Reshaping a minibinder against PaaD

A lone tyrosine in a helix stood out at this site, among loops and strands bearing leucines and charged side chains. The target was PaaD, a subunit of ring-1,2-phenylacetyl-CoA epoxidase from Burkholderiales.

Its sequence was: MTPTPAICDTPAGGHAPQPGGAPSRIERAWEVLDGVLDPEVPAVSVRDLGIVRDVRLAGESLDVVLTPTYSGCPATEVIEHDVLAAIEAAGLGPAYVTLQRAPAWTTDWITEQGRARLLAYGIAPPGPLPPGTEVPLRFMPRANAVAPALACPRCGSLQTERLSAFGSTACKALYRCLACREPFEHFKPL

The helical, 63-residue minibinder began as: NLIERAYKKFKEFEEEFKKRGKKRPTFREYRIRRYYKLVRYFYEEKGDEELADSLARKLLRLL

Computed backbone of the complex, before any changes:
Amino acid sequence: MTPTPAICDTPAGGHAPQPGGAPSRIERAWEVLDGVLDPEVPAVSVRDLGIVRDVRLAGESLDVVLTPTYSGCPATEVIEHDVLAAIEAAGLGPAYVTLQRAPAWTTDWITEQGRARLLAYGIAPPGPLPPGTEVPLRFMPRANAVAPALACPRCGSLQTERLSAFGSTACKALYRCLACREPFEHFKPL
Amino acid sequence: NLIERAYKKFKEFEEEFKKRGKKRPTFREYRIRRYYKLVRYFYEEKGDEELADSLARKLLRLL
Repeated sequence: MTPTPAICDTPAGGHAPQPGGAPSRIERAWEVLDGVLDPEVPAVSVRDLGIVRDVRLAGESLDVVLTPTYSGCPATEVIEHDVLAAIEAAGLGPAYVTLQRAPAWTTDWITEQGRARLLAYGIAPPGPLPPGTEVPLRFMPRANAVAPALACPRCGSLQTERLSAFGSTACKALYRCLACREPFEHFKPL
Repeated sequence: NLIERAYKKFKEFEEEFKKRGKKRPTFREYRIRRYYKLVRYFYEEKGDEELADSLARKLLRLL
């Protein structure tokens, strides 16, 4: 049993050291991963999508823990490659990826910046997951809010309709804006 | 005609893919196939030419 080194909260097992010094290898890796873009939506980083769950030291290597957005999706292999390439290019290697499938990726892990960038890219971002019991009954008078209207990312119109349960990938649905008539994809909440 | 151009470019893509033999598709190749199916469905099955043209533009950007 050792006294805690806890002037601040203890870094979680090789997590970043105290702020105010030179960035640690782990801190630097997180900054690098802010620049690793999703291959499907290149305006949004894998960090902003909540795909990167942890970065930790495992001996001399960085262990980058990823949770893919869709099990079996070909994008997972591209993301693993791009993550490792970016870490190595920054001189932070060696590194490897650990795929963590539990807990399952959820759209709740997407950052606010990630949501804004999805929208700007023309993908309707996922709404909040229904909380099961979090919505008070007094909000029920808005009957059309039971299935929240999906705004067109191009023109903002709420006159949109779903054309297909899936679009270019299984994680997205295909919609059409009835006002501007453009198709768009919606990142489905999960 | 965007749809004819998309079909032609997809045919060329399929020929290139076959020449590589046994392989796993890249993410770009996966998306190309999904968009091609959507263009065909809305053009040939639903007769929605305007939507099919919009989808064909997206497909051509991938090709």

Every structure and binding outcome here came from computation, not experiment. Each step was made on the running best, initially this starting design, which had no reliable placement on the target.

We begin with R31M in binder helix 2 and R57M in helix 3. With these changes in place, predicted binding was weaker than for the running best. The placement remained uncertain, so contacts offered no explanation.

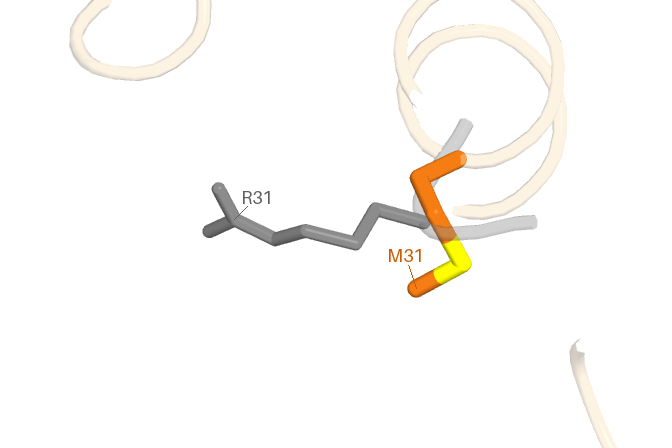
R31M, with the old binder overlaid on the new pose, has its old side chain gray and new one orange; target residues, blue elsewhere, are too distant to draw. In every panel, a dashed line is a polar contact in that particular model; the text counts only contacts that most of the models share.

Next came Y30N and F42L, replacing aromatic rings in helix 2. For this binder, the pair hindered predicted binding. Again, no dependable pose emerged to say why.

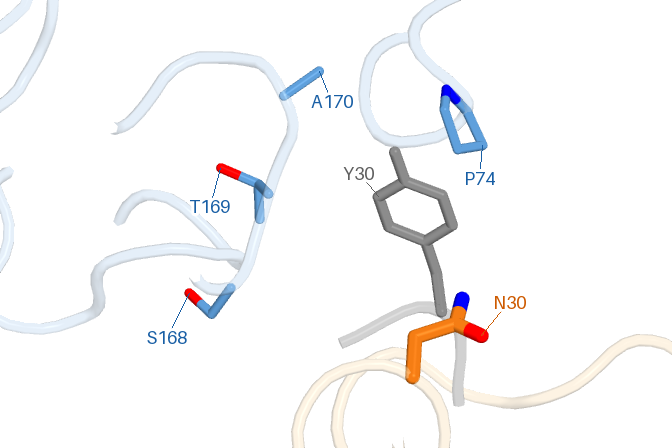
Y30N is shown with target P74, S168, T169 and A170.

The following step combined L38R in helix 2 with D48F in a loop. Upon these changes, the complex was predicted to form less readily. Its geometry was still unresolved.

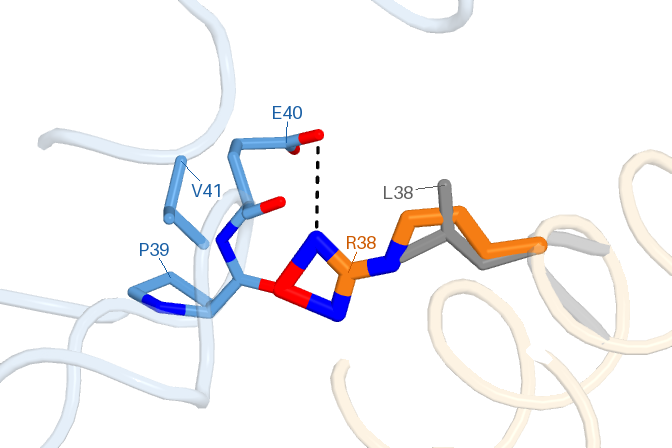
L38R appears with target P39, E40 and V41, the old binder overlaid on the new pose.

Then came K11R in helix 1 and S54G in helix 3. This variant was predicted to bind more tightly, and it became the running best. The binder now had a credible pose, with G54 grazing target P183 and R11 making no lasting contact. Losing the serine side chain may have let helix 3 approach, though neither change was tested alone.

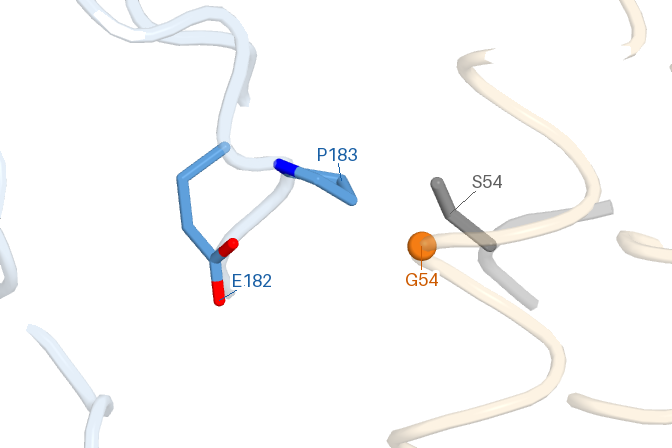
S54G is shown with target E182 and P183.

Y35F and K58Q followed. Binder Y35 had rested on target S168 and hydrogen-bonded to E185, while K58 had formed a salt bridge with target E182 and met P183 through packing and a backbone hydrogen bond. With both changes in place, modelled binding was weaker. The pose became uncertain, perhaps through loss of the tyrosine hydroxyl, the lysine charge, or both.

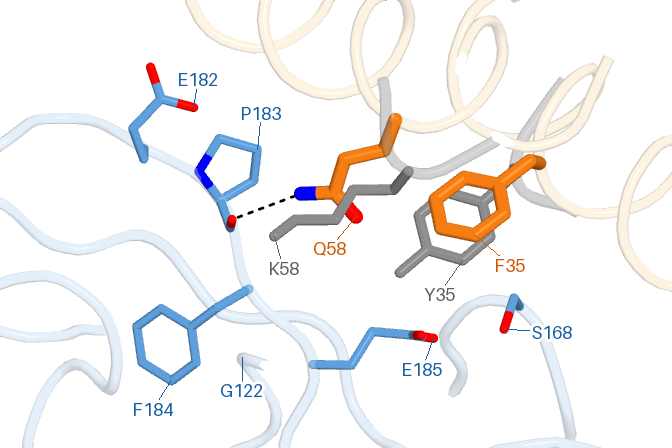
K58Q and Y35F appear with target residues including S168, E182, P183 and E185.

In helix 3, E50D shortened a glutamate that had packed and paired with target R181, and L55F enlarged a leucine lying against target L174. Together they greatly hindered predicted binding. No reliable pose remained. Aspartate may have fallen short of its partner, or the ring may have crowded the strand.

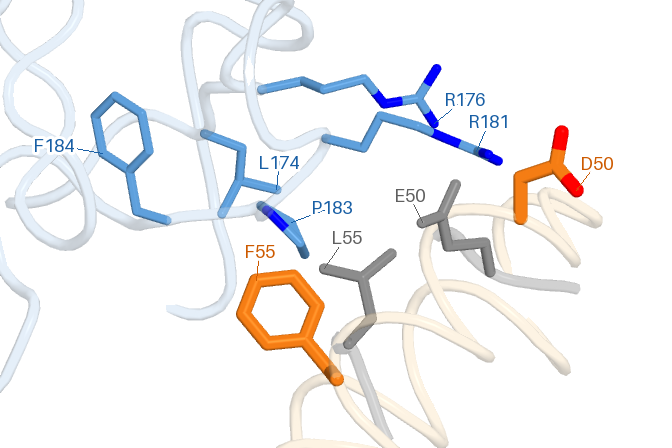
L55F and E50D appear with target L174, R176, R181, P183 and F184.

E50K then reversed that glutamate's charge, while R61W replaced a helix 3 arginine that had leaned on target Y121 and hydrogen-bonded to its backbone. The complex was predicted to form far less readily. Its placement was unclear, but lysine would plausibly repel target R181, and tryptophan lacks arginine's flexible reach.

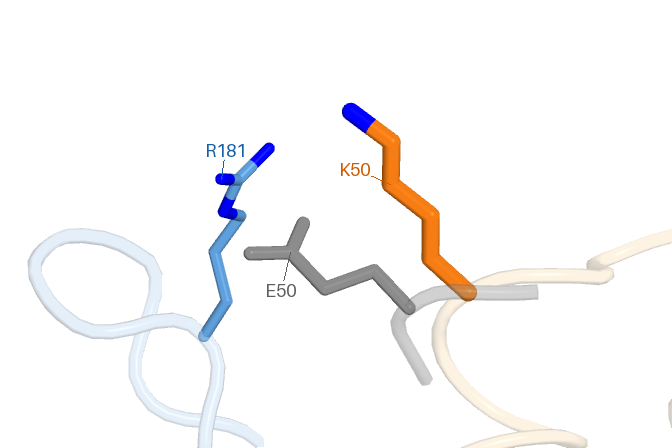
E50K is shown with target R181.

Next were R31Q and R57K. Binder R31 had packed against target T169, and R57 had paired with target E182 while near the like-charged R154. The variant was predicted to bind about as tightly as the running best, and was not kept. Q31 met target E40 and T169 and hydrogen-bonded to S168, whereas K57 only brushed E182. Gains and losses may have cancelled.

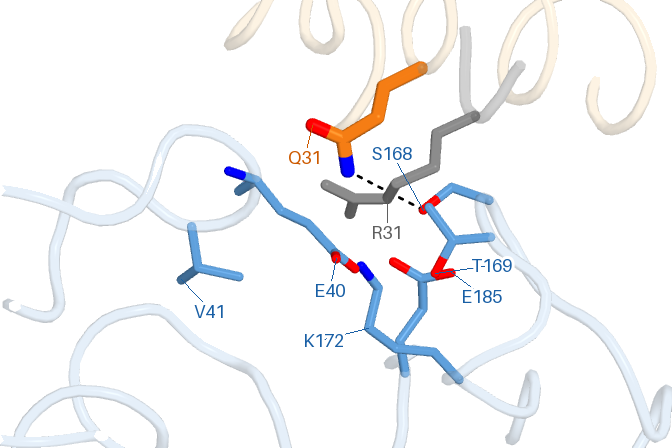
R31Q appears with target residues including E40, S168 and T169.

R34N was then paired with L55F. In helix 2, R34 had hydrogen-bonded to the backbone of target G167 and rested on S168; L55 had lain against target L174. With these changes, computed binding was far weaker. There was no trustworthy pose. L55F had now featured in two large losses, which cast suspicion on it, although asparagine might also have been too short to reach the target loop.

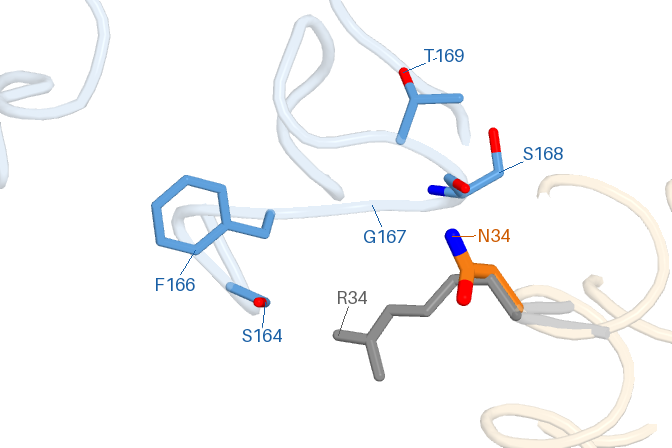
R34N, overlaid on the earlier design's pose, appears with target S164 and F166 through T169.

L38K and D48T came next. Binder L38 had lightly touched target G167 and L174, and D48 had formed a salt bridge with target R176. The pair hindered modelled binding. The pose grew doubtful, possibly because a charge landed beside a greasy leucine, or because R176 lost its acidic partner.

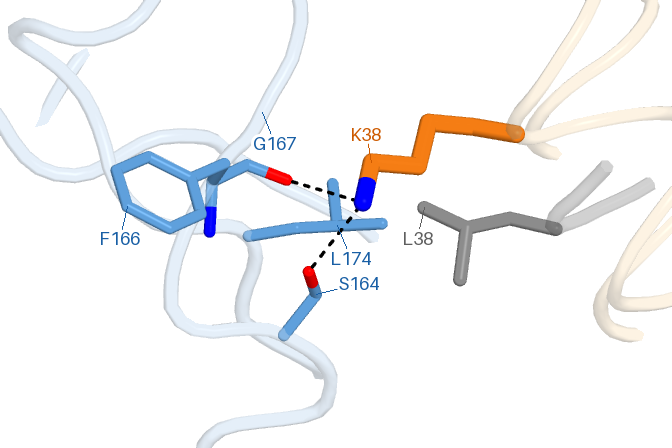
L38K is shown with target S164, F166, G167 and L174.

F42Y added a hydroxyl to a ring that had skimmed target L174, and L62A trimmed a helix 3 residue with no persistent target contact. The complex was predicted to form more readily, and both changes were kept. Y42 brushed target L163 and L174, while A62 stayed unengaged. Elsewhere, binder F27 gained packing against target V78, and R31 against target P42, suggesting that helix 2 had settled differently.

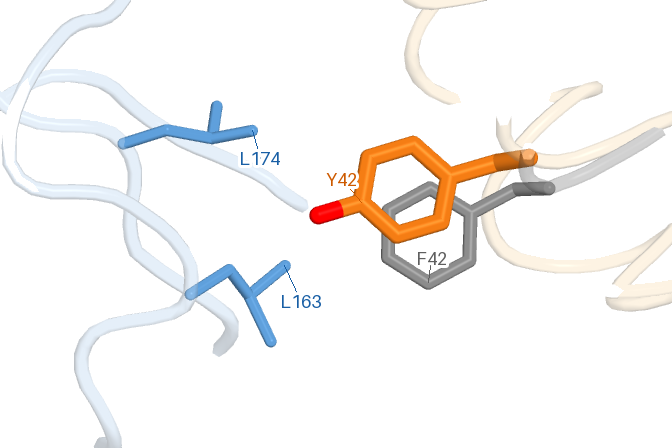
F42Y is shown with target L163 and L174.

N1S at the amino terminus and D53R in helix 3 altered residues without stable target contacts. This variant was expected to bind less tightly than the running best. The new residues had none either, so contacts did not explain the loss.

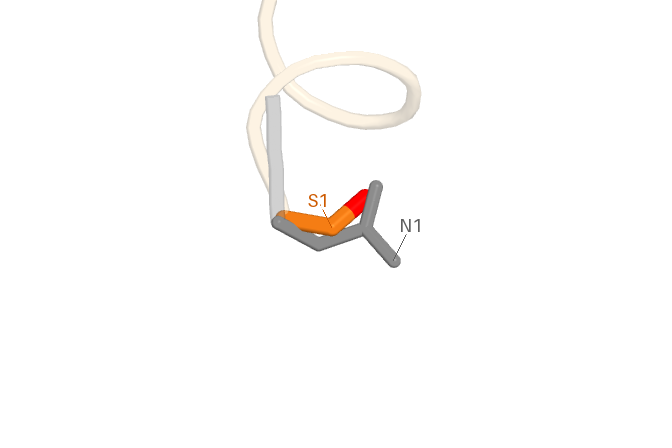
N1S is shown with no target residue near enough to draw.

Then came F27P and K58L. Early in helix 2, F27 had packed against target P39, E40, P74, A75 and V78, while K58 still held target E182 and P183. With both in place, predicted binding was far stronger, and this became the running best. P27 sat against target P39, A75 and V78, L58 merely grazed P183, and binder Y35 gained a hydrogen bond to target S168. Compact, rigid proline may have suited that nonpolar patch, though the credit could not be divided. The lysine's salt bridge was evidently dispensable here.

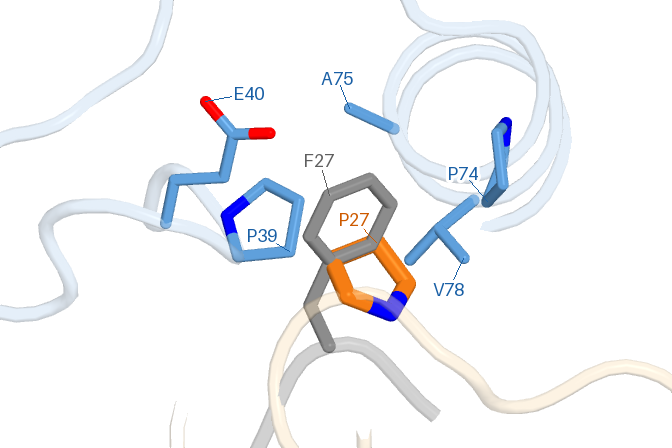
F27P is shown with target P39, E40, P74, A75 and V78.

F10Y changed a helix 1 residue with no regular target partner, and R28K a helix 2 residue just touching target P39. The pair was predicted to be binding-neutral and was set aside. Y10 stayed unengaged and K28 kept the light touch, as might be expected of conservative changes outside the main interface.

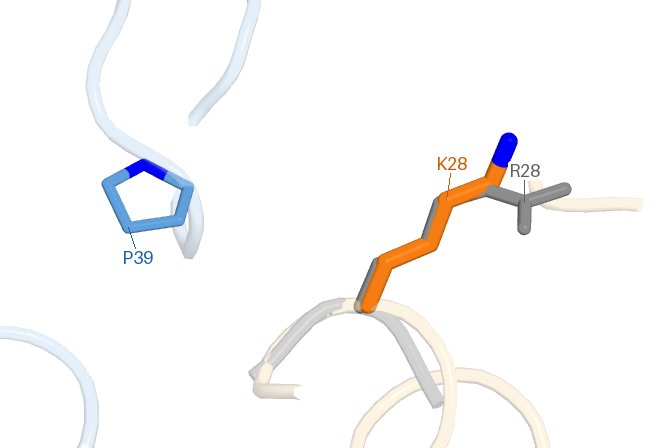
R28K is shown with target P39.

K8R and K18R exchanged helix 1 lysines that had no lasting hold on the target. The complex was predicted to form about as readily, and the running best stood. Neither arginine found a steady partner, probably because this helix lay away from the site.

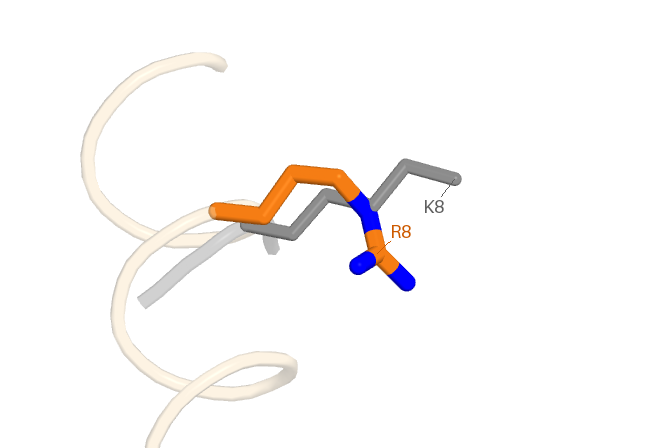
K8R is shown with no target residue within drawing range.

The overall best carried K11R, F27P, F42Y, S54G, K58L and L62A. It had a confidently modelled interface and was predicted to bind far better than the start.

Its sequence was: NLIERAYKKFREFEEEFKKRGKKRPTPREYRIRRYYKLVRYYYEEKGDEELADGLARLLLRAL

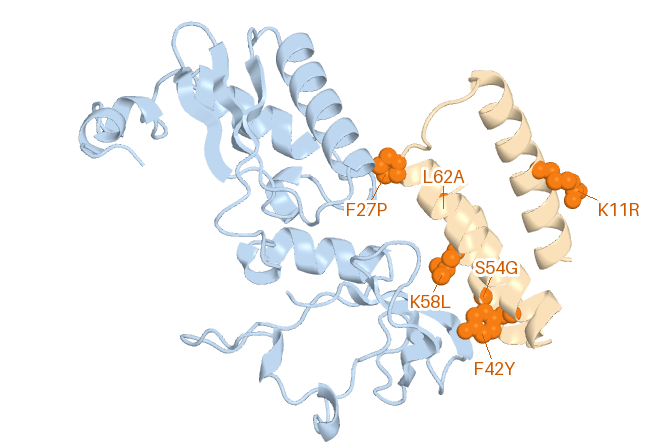
The final complex shows the target in pale blue and the binder in pale orange, with side chains that differ from the start as orange spheres.

So what did this target want? Along binder helix 2, the predictions favored proline at 27 against target P39, A75 and V78, and long hydrogen-bond donors at 31 and 34. R31 reached the backbone of target P39 and E40, and R34 that of G167. They also favored tyrosine at 35, bonding to target S168 and E185. Binder leucines 38, 51 and 55 covered the patch around target L163, L174 and P183, with glycine at 54 and tyrosine at 42 nearby.

Around that patch, the predictions favored complementary charges, with binder D48, E50 and R57 facing target R176, R181 and E182, respectively, while binder R61 held target Y121. They tolerated glutamine at 31 together with lysine at 57. They disfavored designs that removed or shortened the acids at 48 and 50, put a charge at 38 or bulky rings at 55 or 61, shortened R34, or stripped the hydroxyl from Y35. Because the changes came in pairs, each of these preferences remained an inference.